A binder for this site on protein SDA1 had to cover a largely helical surface where greasy side chains lay among charged and polar ones. Burying the first kind is generally favorable, whereas burying the second costs hydration that new interactions must repay.

The target sequence was: MTERNNNKLPSNLPQLQNLIKRDPDSYKDEFLQQYRHFLSNMEIFALKPSSYSQTLAELVMFVAQVAHCYPDELANFPQQLREQLHRNATVLDPALRMTFCKALIALRNKGLLPPITVLELFFELFRCQDKLLRKTLYNYIVQDIKMVNAKHKNSKVNTTLQNFMYTMLRDSNAIAAKMSLVSHLWSYHASHLFVSNHLY

The starting nanobody, numbered sequentially rather than by an antibody scheme, was: QVQLVESGGGLVQAGGSLRLSCVVSGSISSDYFMGWYRQAPGKQRELVAAIGSVGFTYYVDSVKGRFTISKDNAKKTVYLQMNSLKPEDTADYFCNLLSLGWGMYAVWGQGTQVTVSS

Predicted structure:
């Protein structure tokens, strides 16, 4: 679809990522150049969301990996990803959709998103016919709930959250089970995890 | 403090309809799930339907096609439209708010009784 010449391919993004993590102030101009490329590629993507762009995928993960270094400049980045996933969930190229989800997970793992704030979006994404996506999101949700339960000592919130999430994950996996036998194992495993963490 | 007040329960014949309302008082976050739960005598409370802050909806299989959850953000109200009611829908119905974000909390209403006669 879109042909990009070699001069525009960000061939040094992994190197720049490492340099930024060591010295964000010294490499801010280089970051801003790549961030403008990201914004331009997002505009192109918006014209045809079904088309995969390796350049956009690499820029998205680059921005996610350095987001803790430039919080002011990247304040809107999580919302940009959430909006595209919400609006275009089923029409998005599956590889790019996975990349956007992995970027949101990375932001959560860096503490740049509150716990479980993307949960509504991820439940919508379970409805996509994409087994790898559902597995990735399921594993994330289970892990995030475990972390919230371990840290949050309000039993009323914990009980309500666990019961709600167990119901939602069980029913989402029942839909997946009609499409794949492997999903039965995930439903069983999640049930055992939530019972153990629900705590006696 | 946030409070939930349910209304709209009552006695209805099988095949009839009811509309439950849940009014939220107080400030709520931009990220939440609200849901309707029900508890029949001798049974555990179960989720019936849920709605998220941006419009995600969920229904348990036994009510799909018969019940509709909706919200009115201006009135801070969540509705459960219950059509084609069956005697097995008889229960106390409870509204729940699960507020998400950096500070999480859960709130329950007092419940409203729905009785469906055969």
């Amino acid at each position: 679809m879109t042909e990009r010449n070699n001069n525009k391919l960000p061939s040094n993004l992994p190197q720049l990522q490492n340099l930024i993590k060591r010295d964000p102030d010294s490499y801010k101009d280089e970051f801003l150049q790549q961030y403008r490329h990201f914004l331009s590629n997002m505009e192109i993507f918006a014209l045809k969301p079904s088309s995969y762009s390796q350049t956009l995928a690499e820029l998205v993960m680059f921005v996610a990996q350095v987001a803790h270094c430039y919080p002011d400049e990247l304040a809107n980045f999580p919302q940009q990803l959430r909006e595209q996933l919400h609006r275009n969930a089923t029409v998005l190229d599956p590889a790019l959709r996975m990349t956007f989800c992995k970027a949101l997970i990375a932001l959560r793992n860096k503490g740049l998103l509150p716990p479980i704030t993307v949960l509504e979006l991820f439940f919508e994404l379970f409805r996509c016919q994409d087994k790898l996506l559902r597995k990735t999101l399921y594993n994330y949700i289970v892990q995030d709930i475990k972390m919230v339960n371990a840290k949050h000592k309000n039993s009323k919130v914990n009980t309500t959250l666990q019961n709600f999430m167990y119901t939602m994950l069980r029913d989402s996996n029942a839909i997946a089970a009609k499409m794949s036998l492997v999903s039965h194992l995930w439903s069983y495993h999640a049930s055992h995890l939530f019972v153990s963490n629900h705590l006696y | 403090q946030v409070q939930l007040v349910e209304s709209g329960g009552g006695l209805v014949q099988a095949g009839g309809s009811l509309r439950l309302s849940c009014v939220v008082s107080g400030s709520i976050s931009s990220d939440y799930f609200m849901g309707w739960y029900r508890q029949a005598p001798g049974k555990q409370r179960e989720l019936v339907a849920a709605i998220g802050s941006v419009g995600f909806t969920y229904y348990v299989d036994s009510v799909k096609g018969r019940f509709t959850i909706s919200k009115d953000n201006a009135k801070k109200t969540v509705y459960l439209q219950m059509n084609s009611l069956k005697p097995e829908d008889t229960a106390d119905y409870f509204c729940n708010l699960l507020s998400l974000g950096w500070g999480m909390y859960a709130v329950w209403g007092q419940g409203t009784q729905v009785t469906v006669s055969s």

All structures and changes in binding here were computed, and none was measured. Each mutant was compared with the parent, meaning the best design so far. Replaced residues always belonged to the binder, and the residues they touched to the target.

The first mutant combined p.Phe33Trp in CDR1 with p.Phe56His in CDR2. Phe33 had rested on target Glu120 and Phe164, while Phe56 had covered Glu120, Phe123, Glu124, Arg127 and Met168. A large predicted loss followed, with no reliable binding pose. Crowding by tryptophan or the polarity of histidine could have been responsible.

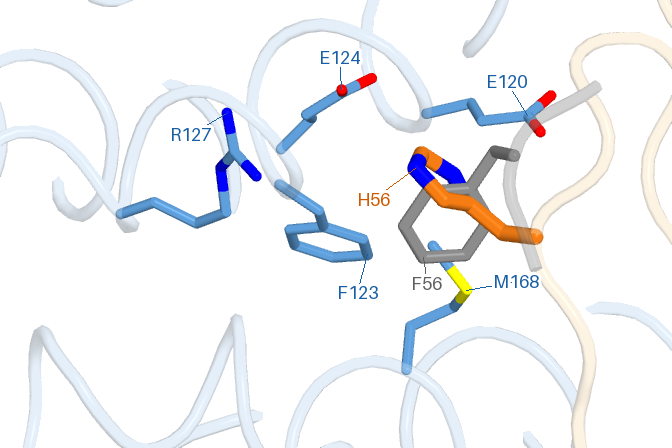
Here p.Phe56His is shown by Glu120, Phe123 and Met168, with the old side chain gray, the new one orange and target residues blue. Each close-up shows one of several predicted models, with close polar atoms joined by dashes; the text follows the consensus of the predictions, so the two can differ.

Next came p.Tyr58Leu and p.Gly101Pro. Tyr58 had lain against target Thr167 and Met168 and hydrogen-bonded to Asp171; Gly101, in CDR3, had grazed Pro114 and Pro115. The predicted loss was large, and the pose uncertain. Proline may have restricted the loop, though its effect was not isolated.

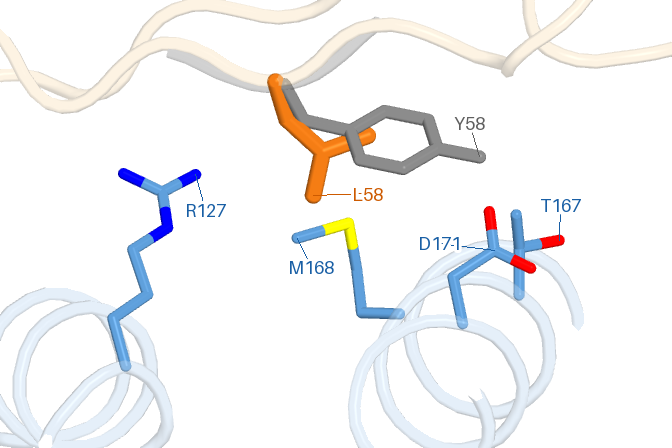
The p.Tyr58Leu replacement is overlaid on the parent's pose near target Thr167, Met168 and Asp171.

Pairing p.Phe33Val with p.Tyr58His changed both aromatics flanking target Phe164 and Met168. This too gave a large predicted loss without a trustworthy pose. Valine was perhaps too short to cover Phe164.

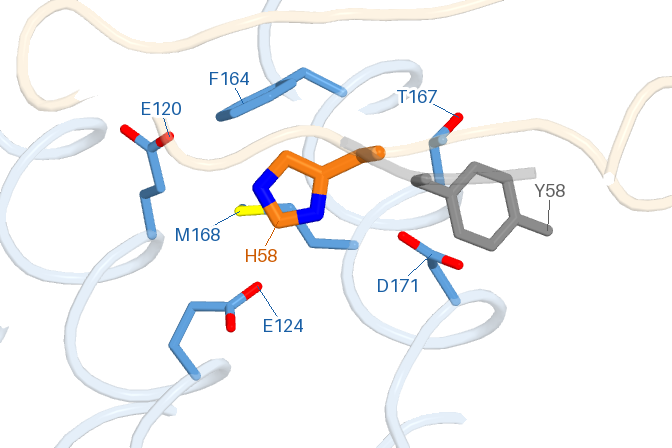
The p.Tyr58His replacement appears with target Thr167, Met168 and Asp171.

With p.Phe56Trp and p.Leu98Val, the broad CDR2 contact changed alongside a CDR3 leucine that had touched target Leu161 and Phe164. Predicted binding suffered a large loss. No dependable pose emerged, so an oversized ring and an underfilled hydrophobic contact both remained possible causes.

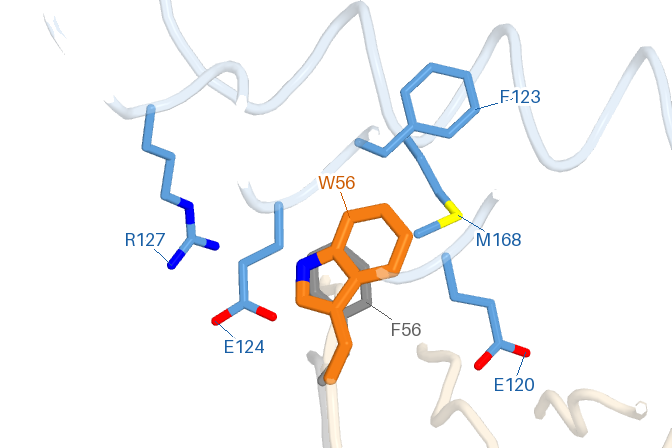
The p.Phe56Trp replacement is drawn among target Glu120, Phe123, Glu124, Arg127 and Met168.

In CDR1, p.Tyr32Pro and p.Phe33Leu altered a tyrosine that had only brushed target Glu120 and the ring beside Phe164. The result was a large predicted loss and an unresolved pose. Proline could have distorted the loop, and leucine offered less flat surface.

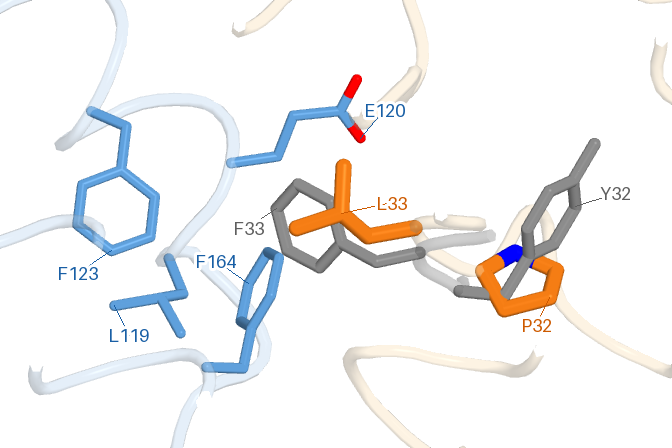
Both p.Tyr32Pro and p.Phe33Leu are superposed on the parent's pose by target Glu120 and Phe164.

The combination of p.Phe33Pro and p.Leu98Phe changed two residues that had shared target Phe164. It brought a large predicted loss, with no credible pose. Adding a ring at one position apparently could not make up for removing it at the other.

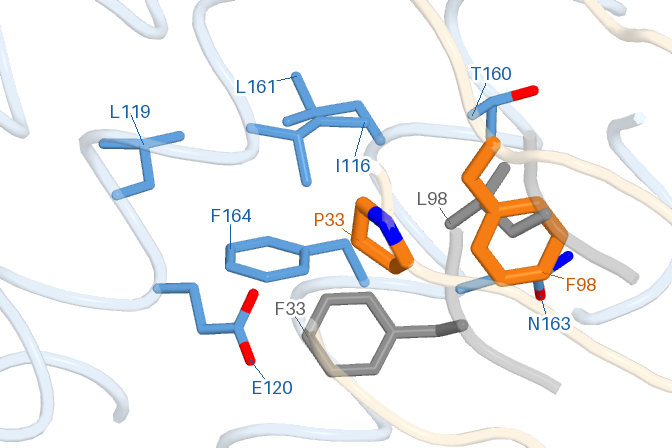
The p.Phe33Pro and p.Leu98Phe replacements are shown with target Glu120, Leu161 and Phe164.

Further along CDR3 came p.Met104His and p.Ala106Tyr. Met104 had contacted target Val148, His152 and Val157, and Ala106 had sat against Val157 and Thr160. Again the predicted loss was large and the placement unreliable. Tyrosine may not have fitted, or histidine may have been too polar.

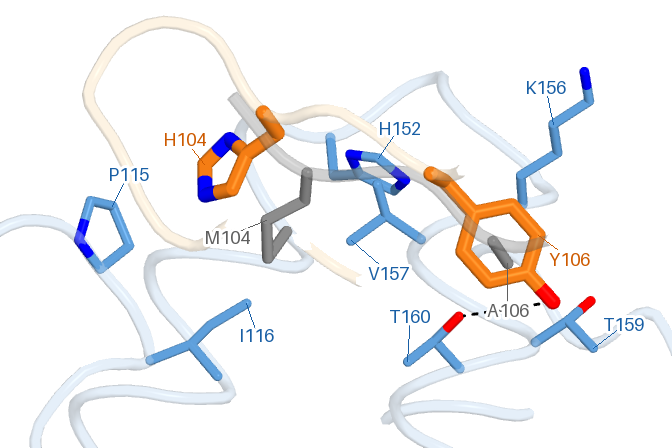
The p.Met104His and p.Ala106Tyr replacements appear near target His152, Val157 and Thr160.

Another mutant carried p.Tyr32Leu and p.Ser53Pro. Tyr32 had skimmed target Glu120, which Ser53 had hydrogen-bonded through both backbone and side chain. A large predicted loss left no convincing pose. Proline lacks both a hydroxyl and an amide hydrogen, so it plausibly disrupted this arrangement.

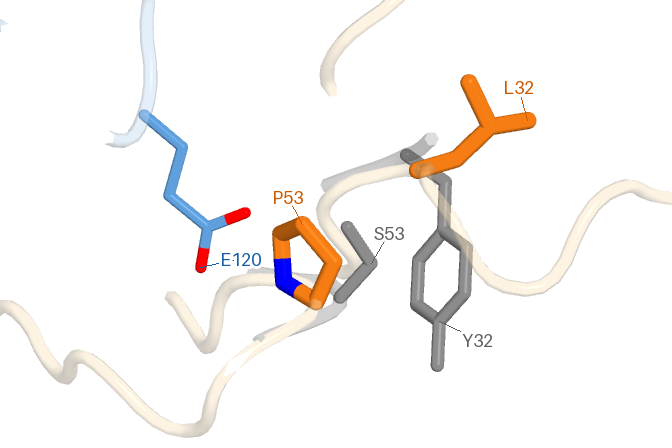
Both p.Tyr32Leu and p.Ser53Pro are laid over the parent's pose beside target Glu120.

The replacements p.Asp31Glu and p.Gly55Ser involved a salt bridge to target Arg82 and a backbone hydrogen bond to Glu120, respectively. Predicted binding was essentially unchanged, and the parent stayed. Both interactions survived, Ser55 hydrogen-bonded to His86, and Glu31 reached Thr117. However, Glu31 also approached the like-charged Glu120, possibly cancelling any benefit.

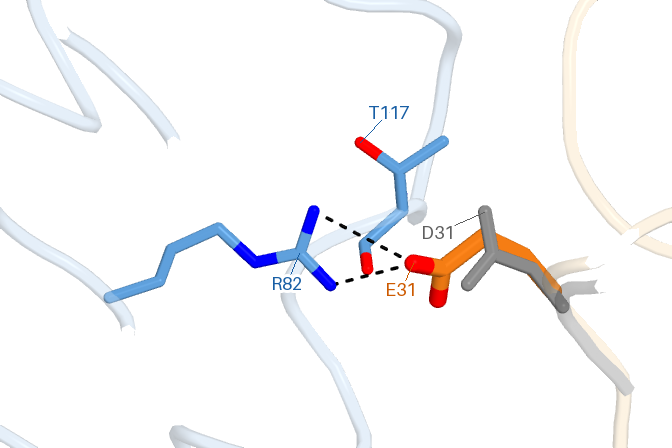
The p.Asp31Glu replacement is drawn with target Arg82 and Thr117.

Then p.Val54Phe was combined with p.Met104Ile. Val54 had touched target Glu120 and bonded to it through the backbone, while Met104 had lain by Val148, His152 and Val157. This produced a predicted gain and became the parent. Phe54 kept the Glu120 contacts and reached Arg82, and Ile104 exchanged Val157 for Pro115. The added aromatic surface may have outweighed the loss of binder Ser53's side-chain hydrogen bond.

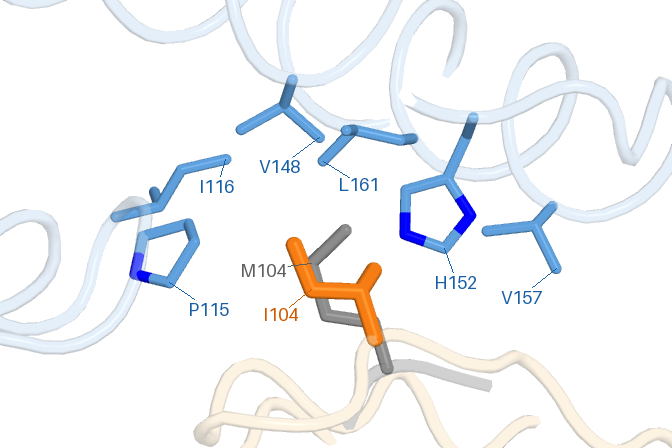
The p.Met104Ile replacement is shown among target Pro115, Val148, His152 and Val157.

On this parent, p.Phe33Gly and p.Leu98Phe were tried. Phe33 had now been touching target Phe123 as well as Glu120 and Phe164, and Leu98 still met Leu161 and Phe164. The predicted loss was large, with no settled pose. Glycine probably left a cavity that Phe98 could not fill.

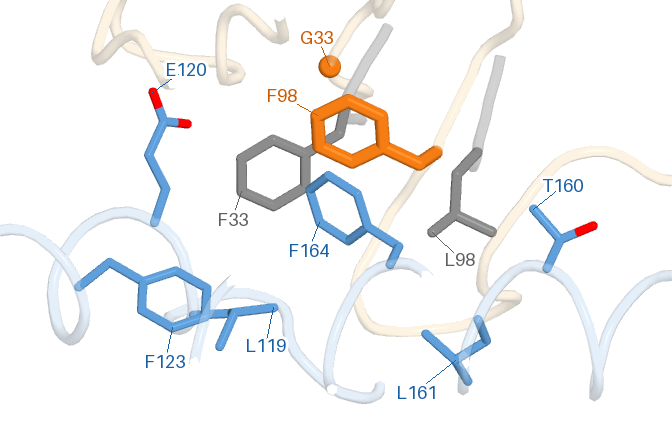
Both p.Phe33Gly and p.Leu98Phe are overlaid on the parent's pose around target Phe123, Leu161 and Phe164.

The next pair, p.Phe33Val and p.Tyr105Asp, changed that same ring and a tyrosine in marginal contact with target Val157. It showed a large predicted loss and could not be placed reliably. Valine's short reach was again suspect, although the new charge might have contributed.

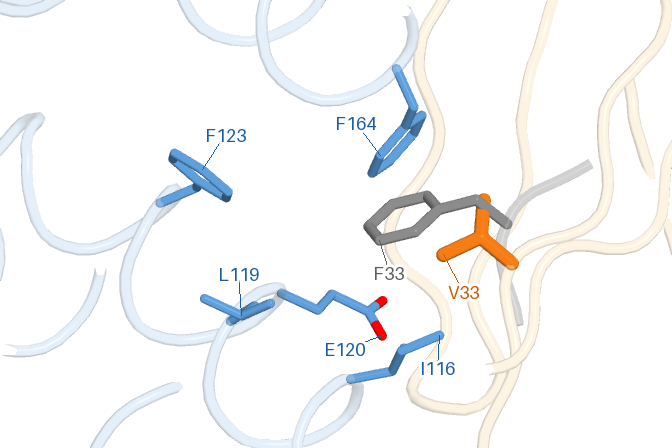
The p.Phe33Val replacement appears with target Glu120, Phe123 and Phe164.

Two glycines were exchanged in p.Gly52Asn and p.Gly101Ala, the first lying at the fringe of target Glu120 and the second by Pro114 and Pro115. A large predicted loss resulted, without a dependable pose. Such faint contacts did not explain it, but asparagine may have crowded CDR2.

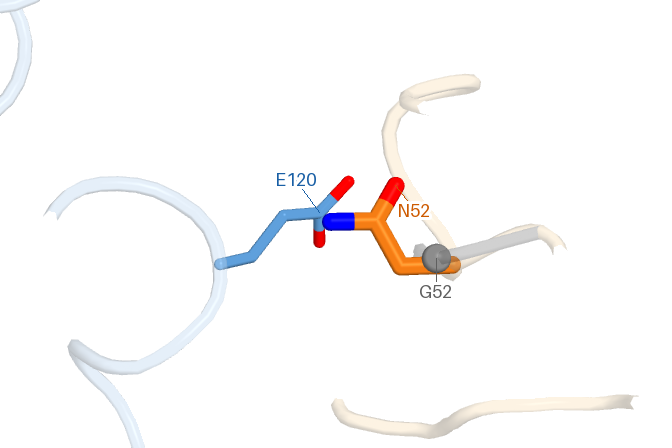
The p.Gly52Asn replacement is superposed on the parent's pose next to target Glu120.

With p.Phe33Met and p.Leu100Thr, the ring spanning target Glu120, Phe123 and Phe164 changed together with a leucine on Ile116 and Leu161. The outcome was a plain predicted loss. Met33 retained only Phe164, while Thr100 kept Ile116, lost Leu161 and gained a backbone hydrogen bond with Thr117. Binder Phe56 also left Phe123 and Met168, suggesting that hydrophobic packing had thinned overall.

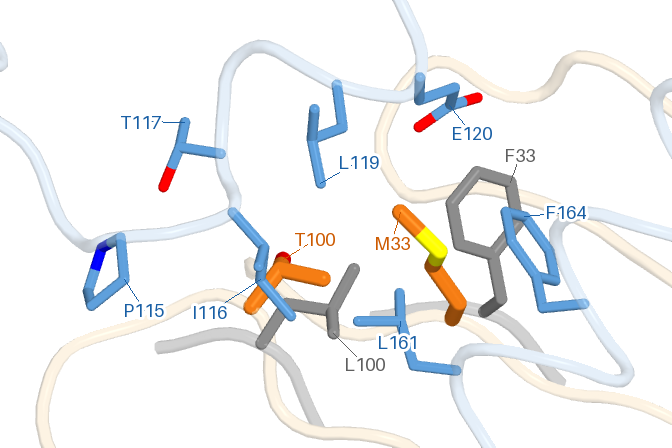
The p.Phe33Met and p.Leu100Thr replacements are drawn near target Ile116, Thr117, Leu161 and Phe164.

Another pair, p.Phe33Ile and p.Ala50Gly, altered two side chains that had pressed on target Phe164. The predicted loss was large. Ile33 held only Phe164, Gly50 made no persistent contact, and binder Gly55 and Tyr58 lost their hydrogen bonds. Shrinking both residues probably loosened the seat for the target's ring.

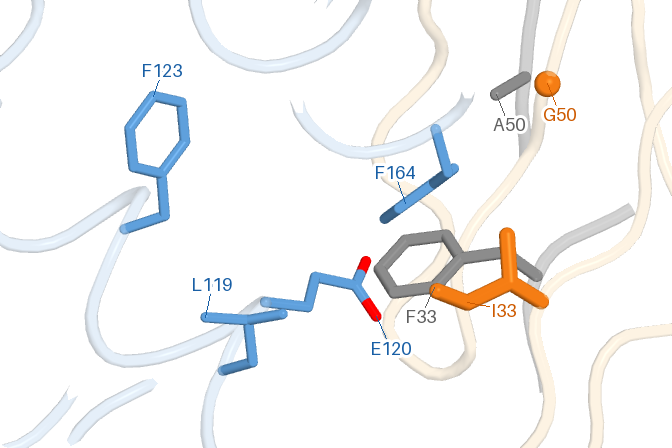
Both p.Phe33Ile and p.Ala50Gly are shown with target Glu120, Phe123 and Phe164.

In p.Tyr58Phe with p.Gly101Ala, the hydroxyl bonded to target Asp171 was removed and a methyl added beside Pro114 and Pro115. There was no appreciable predicted change, so the parent was retained. Phe58 still covered Thr167, Met168 and Asp171, and Ala101 remained peripheral. The hydroxyl therefore seemed dispensable, and the tolerated alanine pointed to Asn52 in the earlier loss.

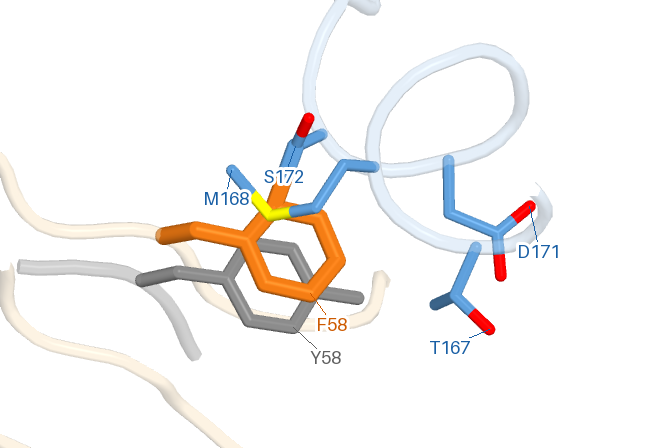
The p.Tyr58Phe replacement appears beside target Thr167, Met168 and Asp171.

The mutant with p.Tyr58Ile and p.Ile104Met removed the ring over target Thr167, Met168 and Asp171 and reverted the residue touching Pro115, Val148 and His152. Predicted binding stayed level, and neither was kept. Ile58 contacted Thr167 and Met168, while Met104 met Val148 and Val157. This suggested that position 58 needed no ring, and that Phe54 had supplied much of the earlier gain.

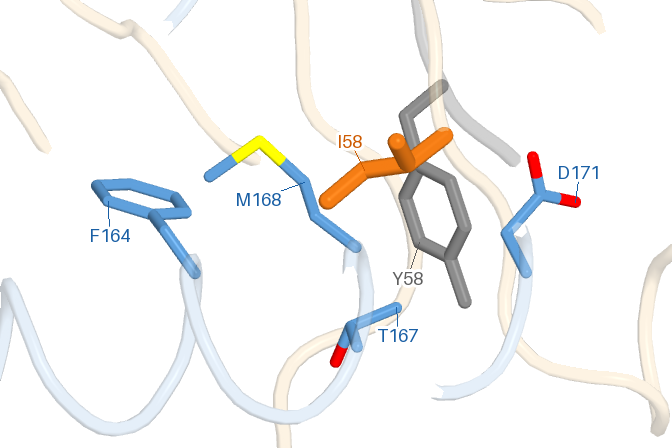
The p.Tyr58Ile replacement is drawn with target Phe164, Thr167, Met168 and Asp171.

Within CDR2, p.Gly55Phe was paired with p.Tyr58Asn. Gly55 had offered only its backbone bond to target Glu120, and Tyr58 had spanned Thr167, Met168 and Asp171. A predicted gain made this the new parent. Phe55 preserved the bond and spread over His86, Glu120, Leu121 and Glu124, while Asn58 hydrogen-bonded to the Thr167 backbone. Filling unused space probably helped, even as binder Phe56 lost Phe123 and Glu124, but the two replacements were not separated.

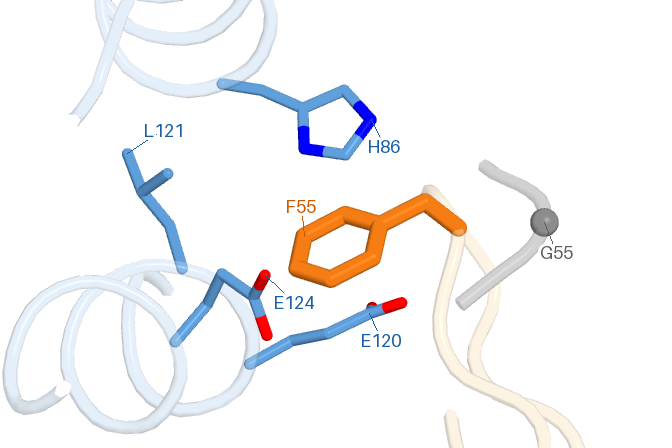
The p.Gly55Phe replacement is shown among target His86, Glu120, Leu121 and Glu124.

The best design carried p.Val54Phe, p.Gly55Phe, p.Tyr58Asn and p.Met104Ile, with a confidently modelled interface and a large predicted gain over the start.

Its sequence was: QVQLVESGGGLVQAGGSLRLSCVVSGSISSDYFMGWYRQAPGKQRELVAAIGSFFFTNYVDSVKGRFTISKDNAKKTVYLQMNSLKPEDTADYFCNLLSLGWGIYAVWGQGTQVTVSS

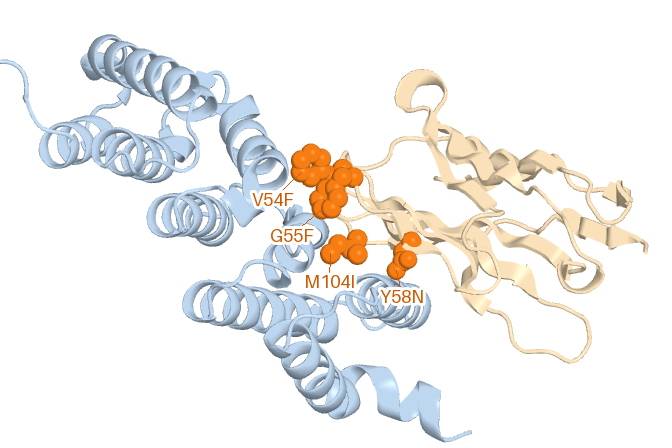
The final complex shows the target in pale blue, the binder in pale orange and the changed side chains as orange spheres.

Overall, the predictions favored a hydrophobic seat for target Phe164, built from binder Phe33, Ala50 and Leu98. Every mutant lacking Phe33 lost predicted binding, although each carried a second replacement. They also favored backbone hydrogen bonds from binder positions 53 to 56 to target Glu120, with phenylalanines at 54, 55 and 56 covering the surrounding helices.

In CDR3, the favored pattern was nonpolar: Leu100 on target Ile116, Trp102 along the loop from Gly111 to Pro114, isoleucine or methionine at 104, and a small residue at 106. An acidic residue at binder position 31 suited target Arg82, while position 58 accepted aromatic, aliphatic or amide side chains. The predictions argued against resizing the residues around target Phe164, putting proline into the loops, or enlarging binder Gly52.